Researcher: The target is a BLUF domain-containing protein from Gammaproteobacteria: MPIRAVAYVSEAVQPWSREGIDAMVERAASFNVQAGVTGVLFFDGVRFLQYFEGPEDGTSAVYHRIQGSSYHQDLVELCRGSVGRRILPY

The starting design is an 87-residue minibinder: DDDDDDVLALWVLILEFLADLARNLPDNVELYALGGETIDELRRALEDAKREARRRRDDDDFIWFFPANPRRRVRIAREWRREFLRR

Predicted starting complex, target first:
């Protein structure tokens, strides 16, 4: 099975406290681990940048969750595709 | 020029951007691992992936890309790289 990878940027709907971001990341990481997904998130106080990868069904579930989340808007997909092997090991 | 070159350029740009950003993280940018990795493991993996993408450019099946408008996506990615690095 190929590994699916997604990179996107988005804009935060509201200012985030450090505690709020930590809690959101903890929930996302918990979901991602169960889905077999690894990823990285950057946040500059205004914008999110995320890259994640995993099996097709796991990455689809994660991306669907991200796209439906109300904490950000104006999502722009930078890249989506398959890679020959995991870049971010599980 | 052709779509394969644009797709490869986009992938290398994204990996290079992520690795460089993680290594030289601006003071106003937070970095989070969205799996089980530590931050140090994440930085190492991104650097390895950047080197591997450059080395395996000629390997078949290394990557493919959603093909719609790859030149536009490269421009968007470069703009976002500049925004994050400028801060």
């Amino acid at each position: 099975m190929p590994i699916r990878a997604v990179a996107y940027v988005s804009e935060a709907v509201q200012p985030w406290s450090r505690e709020g971001i930590d809690a959101m990341v903890e929930r996302a990481a918990s979901f991602n681990v169960q889905a077999g997904v690894t990823g990285v998130l950057f946040f500059d106080g205004v914008r999110f940048l995320q890259y994640f990868e995993g099996p097709e069904d796991g990455t689809s579930a994660v991306y669907h969750r991200i796209q439906g989340s109300s904490y950000h808007q104006d999502l722009v997909e930078l890249c989506r595709g398959s890679v020959g092997r995991r870049i971010l090991p599980y | 020029d052709d779509d394969d070159d644009d797709v490869l350029a986009l992938w290398v740009l994204i990996l290079e951007f992520l690795a460089d950003l993680a290594r030289n993280l601006p003071d106003n940018v937070e970095l989070y691992a969205l799996g089980g990795e530590t931050i140090d493991e994440l930085r190492r993996a991104l650097e390895d992936a950047k080197r591997e993408a450059r080395r395996r450019r000629d390997d078949d099946d290394f990557i493919w890309f959603f093909p719609a408008n790859p030149r536009r996506r490269v421009r968007i990615a470069r703009e976002w790289r500049r925004e994050f690095l400028r801060r």

How does it sit?

Modeller: Every structure and outcome here is computed, not measured. The binder's first helix lays W11, I14, F17 and L18 across the target's sheet, around F42, L49, Y51 and L78. A binder strand pairs with target L41 and F43, its second helix covers target I87 and L88, and its third reaches target V9 and R47.

Researcher: Take L31→Y/F66→N. Binder L31 rests on target F42, while F66 only grazes target R80. How does this candidate stack up against the start?

Modeller: Roughly level in predicted binding, so neither swap stays. Y31 adds contact with target V40, and N66 finds no steady partner. Position 31 seems to have room for a ring.

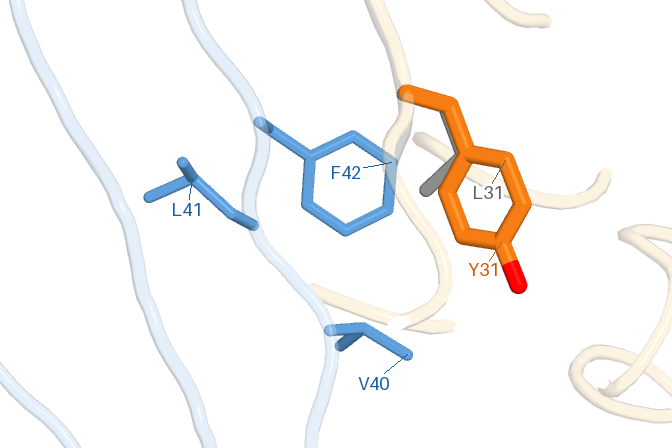
Binder L31→Y beside target V40, L41 and F42, with the old side chain gray, the new one orange and target residues blue. Each close-up shows one of several predicted models, with close polar atoms joined by dashes; the description keeps to bonds found in a majority of the models.

Researcher: In L18→Y/Y32→A, L18 sits against target F42, L49 and Y51. Y32 covers target I21, V25 and L41, pairing backbones with L41. Is binding better, or not?

Modeller: Not. It's predicted to be far worse, with no reliable pose. Tyrosine may crowd a snug hydrophobic site, while alanine strips away a broad packing surface. Either could be responsible.

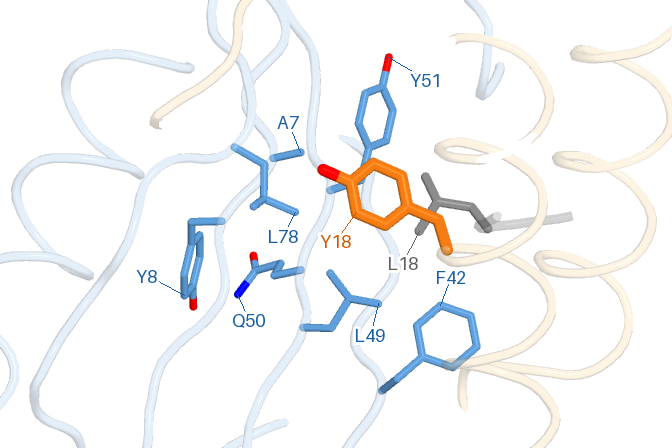
L18→Y, laid onto the earlier pose, near target F42, L49 and Y51.

Researcher: How would L10→E/L31→Y change the interaction? L10 lies against target C79, and L31 against F42.

Modeller: It would weaken it greatly, as modelled. Y31 again reaches target V40 and F42, but E10 hardly meets C79. Since Y31 was tolerated earlier, I suspect the glutamate, which puts charge into a nonpolar contact.

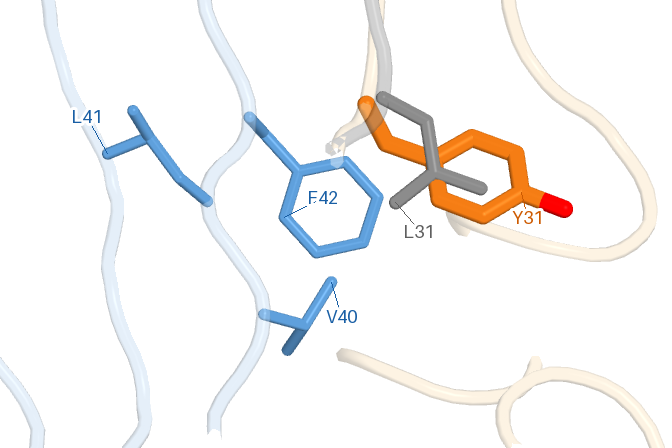
L31→Y beside target V40, L41 and F42.

Researcher: G35→L/I76→F changes two light contacts: G35 brushes target A29, V33 and V37, and I76 brushes target V76 and L78. The binding consequence?

Modeller: Decline. The predicted drop is large, and the placement becomes uncertain. The loop may need glycine's flexibility, or either larger side chain may lack room.

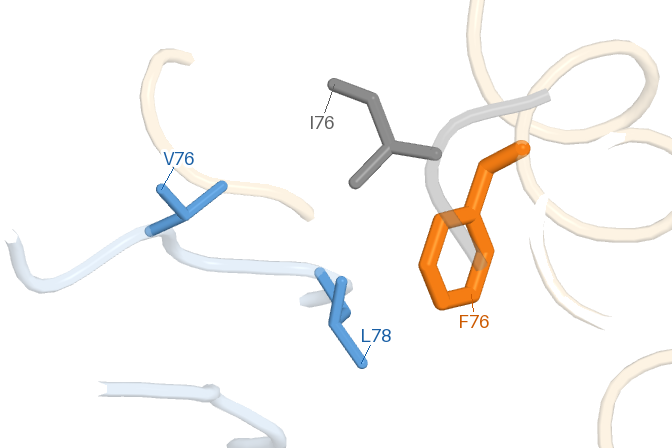
I76→F, laid onto the earlier pose, near target V76 and L78.

Researcher: Would I regret ordering R73→N/W80→Y? R73 bonds to target E77 through both its charge and E77's backbone. W80 lies on target V9 and R47.

Modeller: No, it improves predicted binding and becomes the working design. N73 hydrogen-bonds to the backbone of target L78, and Y80 keeps both of tryptophan's partners. A short amide may suit that backbone better than a long, flexible arginine, though the swaps share the credit.

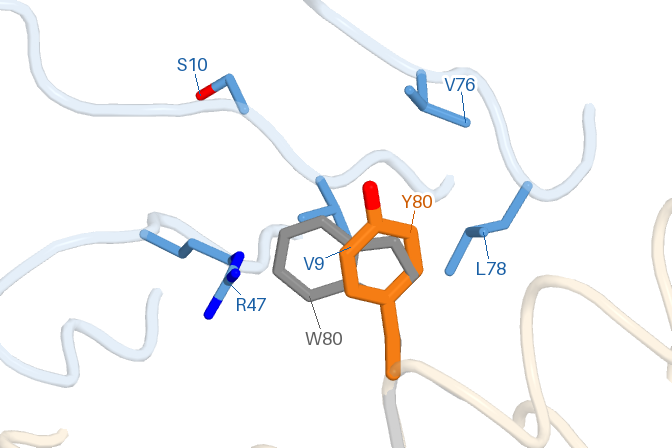
W80→Y with target V9, S10 and R47.

Researcher: What happens with F17→Y/L18→H/N73→D? F17 touches target L49, L18 touches F42, L49 and Y51, and N73 has that backbone bond.

Modeller: Modelled binding gets much weaker. Y17 and H18 keep the same neighbours but bring polar groups onto a hydrophobic surface, which probably costs something. D73, lacking the amide's hydrogen-bond donor, loses the bond and sits near the like charge of target E77.

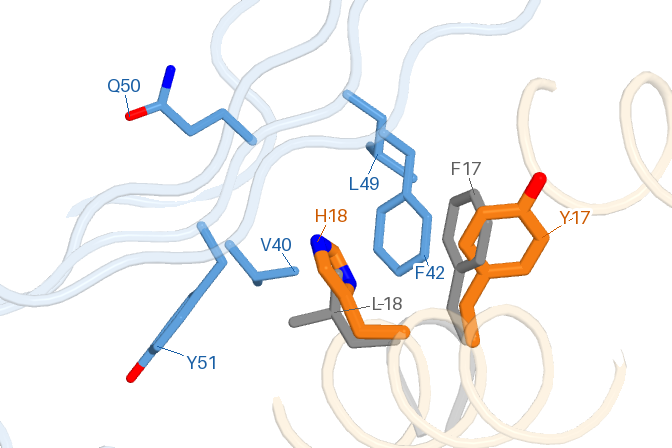
L18→H and F17→Y against target F42, L49 and Y51.

Researcher: In L21→M/E52→Y, L21 leans on target F42 and E52 forms a salt bridge with target R85. How does it compare with the working design?

Modeller: Behind it, by prediction. M21 still meets F42, and Y52 lies against R85. Packing may be a poor substitute for the charge pair, though methionine's extra flexibility could also count.

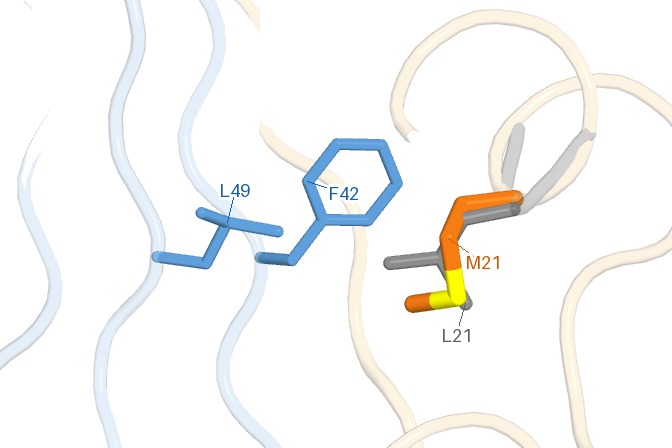
L21→M near target F42 and L49.

Researcher: Is binding better after L31→M/F65→E? L31 contacts target F42, and F65 rests on target C79 and R80.

Modeller: Predicted better, yes, and both swaps join the working design. M31 spans target V40 and F42. E65 forms salt bridges with target R4 and R80 and pairs with R80's backbone, while binder D61 gains a backbone bond to target G84. An acid plausibly suits those arginines and settles the loop, but M31 may contribute too.

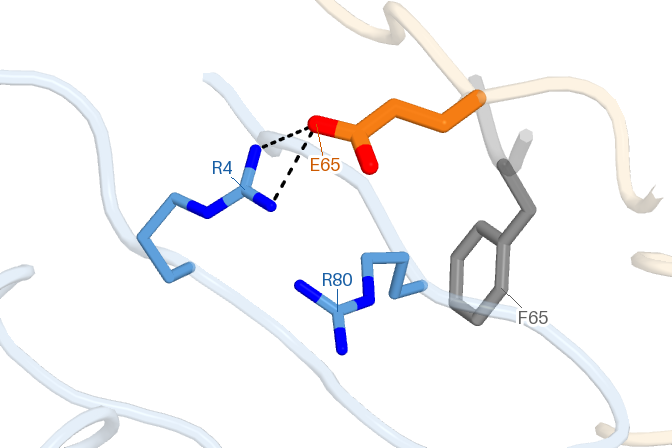
F65→E with target R4 and R80, the old binder laid onto the new pose.

Researcher: How would L21→N/E65→K/F84→L affect the interaction? L21 touches target F42, E65 holds those arginines, and F84 nestles among target F42, F43, D44, R47, F48 and L49.

Modeller: It's expected to weaken it sharply. K65 has no lasting contact, L84 only skims D44, and N21 sets a polar amide against F42. Reversed charge, lost aromatic packing and misplaced polarity could each hurt.

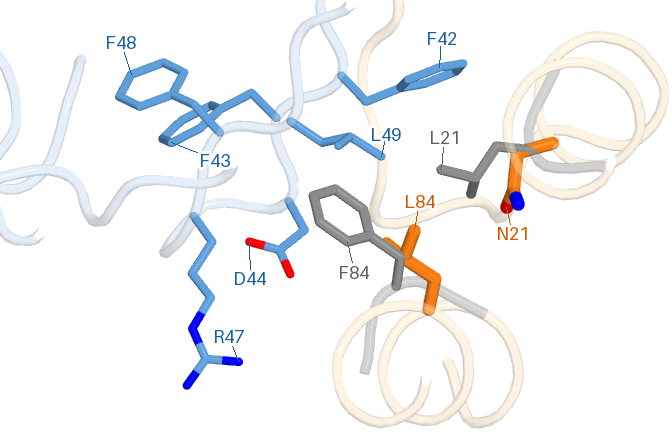
F84→L and L21→N around target F42, D44, R47 and L49.

Researcher: A verdict on L34→Q/E37→M/E65→D? L34 contacts target G39, L41 and Q50, with backbone bonds to N32 and G39. E37 touches target P89, and E65 bridges R4 and R80.

Modeller: Unchanged, as predicted, so the working design stands. Q34 keeps the G39 bond and hydrogen-bonds to Q50, but loses N32 and L41. M37 adds target L88. The shorter D65 keeps R4's salt bridge and R80's backbone. Gains and losses may cancel.

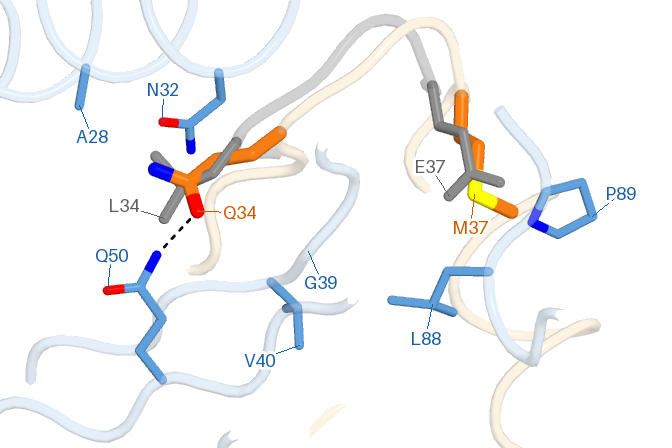
L34→Q and E37→M near target G39, Q50, L88 and P89.

Researcher: Would I regret L42→F/D61→R/Y80→M? Binder L42 sits on target V40 and L88, and D61 pairs with G84. Y80 lies on target V9 and R47 and hydrogen-bonds to E11.

Modeller: Probably; predicted binding gets worse. The new phenylalanine leaves V40 for target T38, L88 and P89. R61 keeps its backbone bond but brings positive charge near target R85, and M80 retains only V9. Repulsion and the missing ring are both plausible causes.

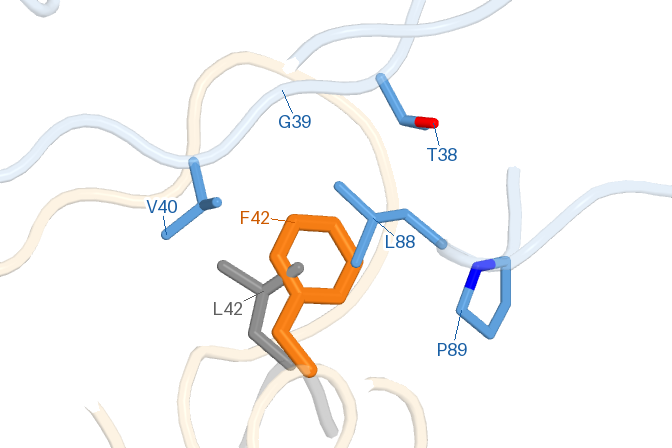
Binder L42→F among target T38, V40, L88 and P89.

Researcher: What if we go with L15→Y/W64→F? L15 now just grazes target I87, while W64 spreads over target A5, C79, R80, G81 and V83.

Modeller: Nothing much changes in predicted binding, so neither is kept. Y15 hydrogen-bonds to target Y51 and packs against it and I87, but F64 only brushes R80 and G81. The smaller ring may give back what the tyrosine gains.

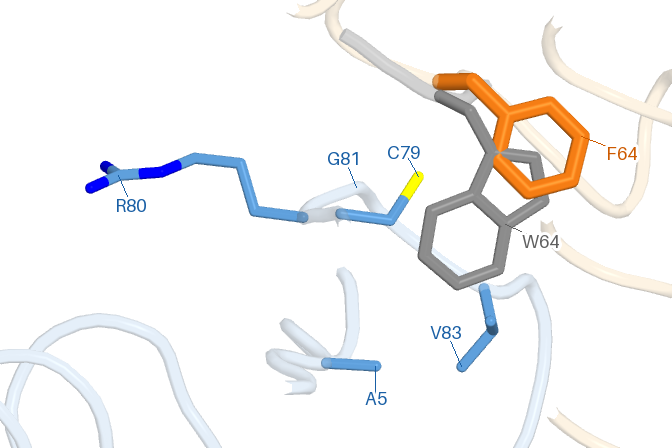
W64→F beside target A5, C79, R80, G81 and V83.

Researcher: Where does L25→M/Y32→F stand against the working design? L25 touches target F42, and Y32 covers target I21, V25 and L41.

Modeller: About level in the predictions, so we carry on without it. Both keep their partners, and F32 preserves the backbone pairing with L41. That suggests the ring matters more than the hydroxyl.

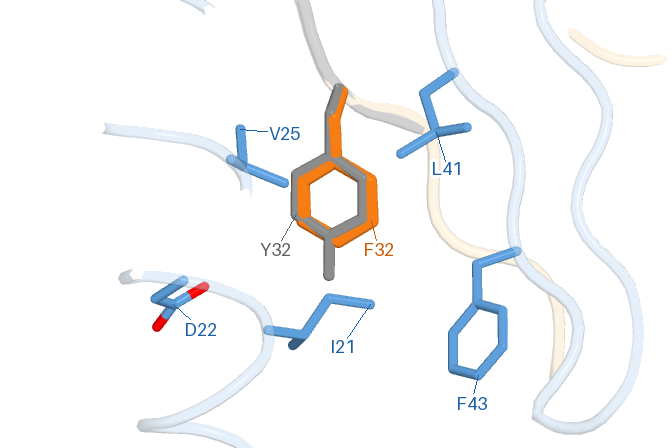
Y32→F against target I21, V25 and L41.

Researcher: Does G36→A/E83→Q bind better? G36 lies just within reach of target V33, and E83 forms a salt bridge with target R47.

Modeller: Not better; predicted binding is about the same, and the working design stays. A36 still hardly meets V33. Q83 hydrogen-bonds to R47, so a neutral polar partner seems sufficient there.

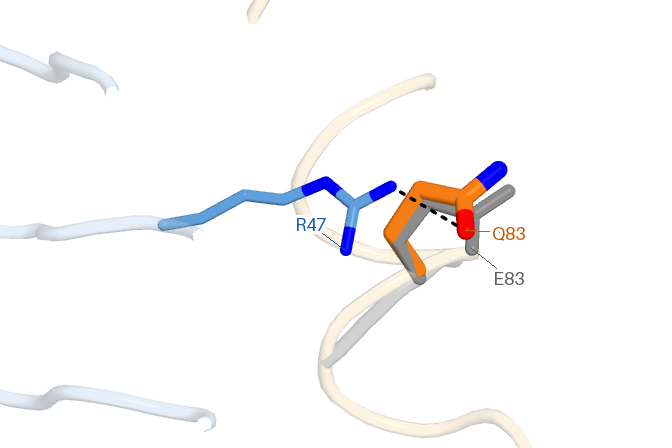
E83→Q beside target R47.

Researcher: How would I14→V/L15→Y/F17→L change things? I14 contacts target A7 and L78, L15 skims I87, and F17 rests on L49.

Modeller: It would strengthen the predicted interaction, and all three enter the working design. V14 meets target L78 and C79, L17 keeps L49, and Y15 again bonds to Y51 and covers I87. Smaller neighbours may let the helix seat better. Y15 gave no net gain alongside F64, so I can't credit it alone.

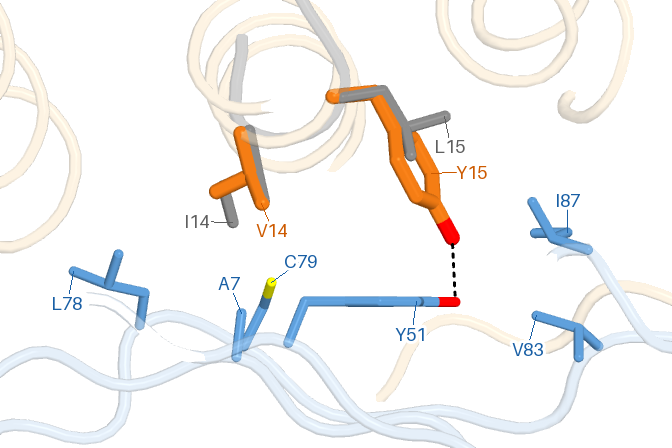
I14→V and L15→Y near target Y51, L78, C79 and I87.

Researcher: And E37→R/L42→P/L46→F? E37 now touches target T38, L42 touches V40 and L88, and L46 touches L88.

Modeller: Decline, by prediction. F46 reaches target V40, Y51, I87 and L88, but P42 loses steady contact and R37 only grazes target P89 and Y90. Proline may disturb the second helix, outweighing the added packing.

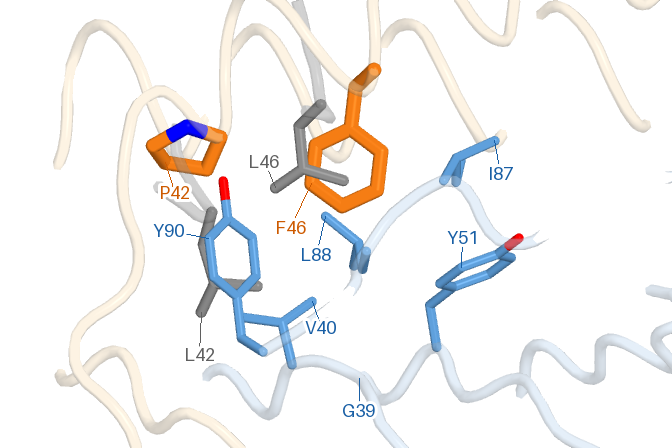
L46→F and L42→P near target V40, Y51, I87 and L88.

Researcher: Which design comes out best?

Modeller: The one carrying I14→V/L15→Y/F17→L/L31→M/F65→E/R73→N/W80→Y. It has a confidently modelled interface and is predicted to bind far better than the start: DDDDDDVLALWVLVYELLADLARNLPDNVEMYALGGETIDELRRALEDAKREARRRRDDDDFIWEFPANPRRNVRIAREYRREFLRR

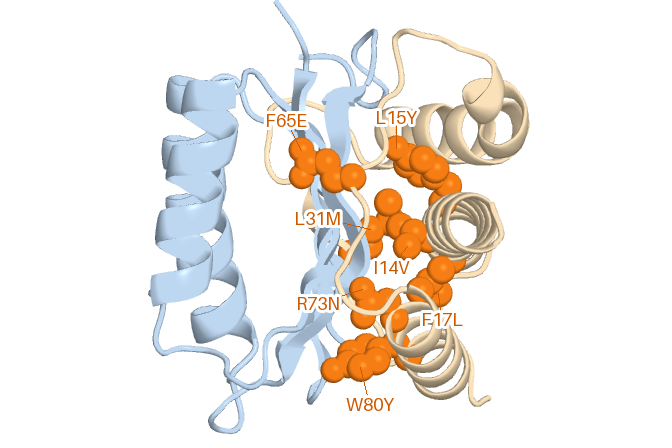
The final complex, target pale blue and binder pale orange, with side chains that differ from the start as orange spheres.

Researcher: So what does this target want from a binder?

Modeller: The predictions favor hydrophobic cover for its sheet, especially target F42, L49, Y51, L78 and C79. That means binder leucines at 10, 18 and 21, modest side chains at 14 and 17, methionine at 31, and aromatics at 11 and 84, with Y15 bonding to target Y51. They also favor rings at binder 32 and 80, and leucine at 42 against target V40 and L88.

Around that core, they favor backbone pairing through binder 30–34 and 61–65, asparagine at 73 for the backbone near target L78, and acids at 52 and 65 facing the target's arginines. Position 83 accepts an acid or an amide.

The things to avoid are polar or charged groups at binder 10, 18 and 21, positive charge at 61 or 65, alanine at 32, added bulk at 35 or 76, and proline at 42. Each appeared alongside other swaps, so these warnings remain inferences.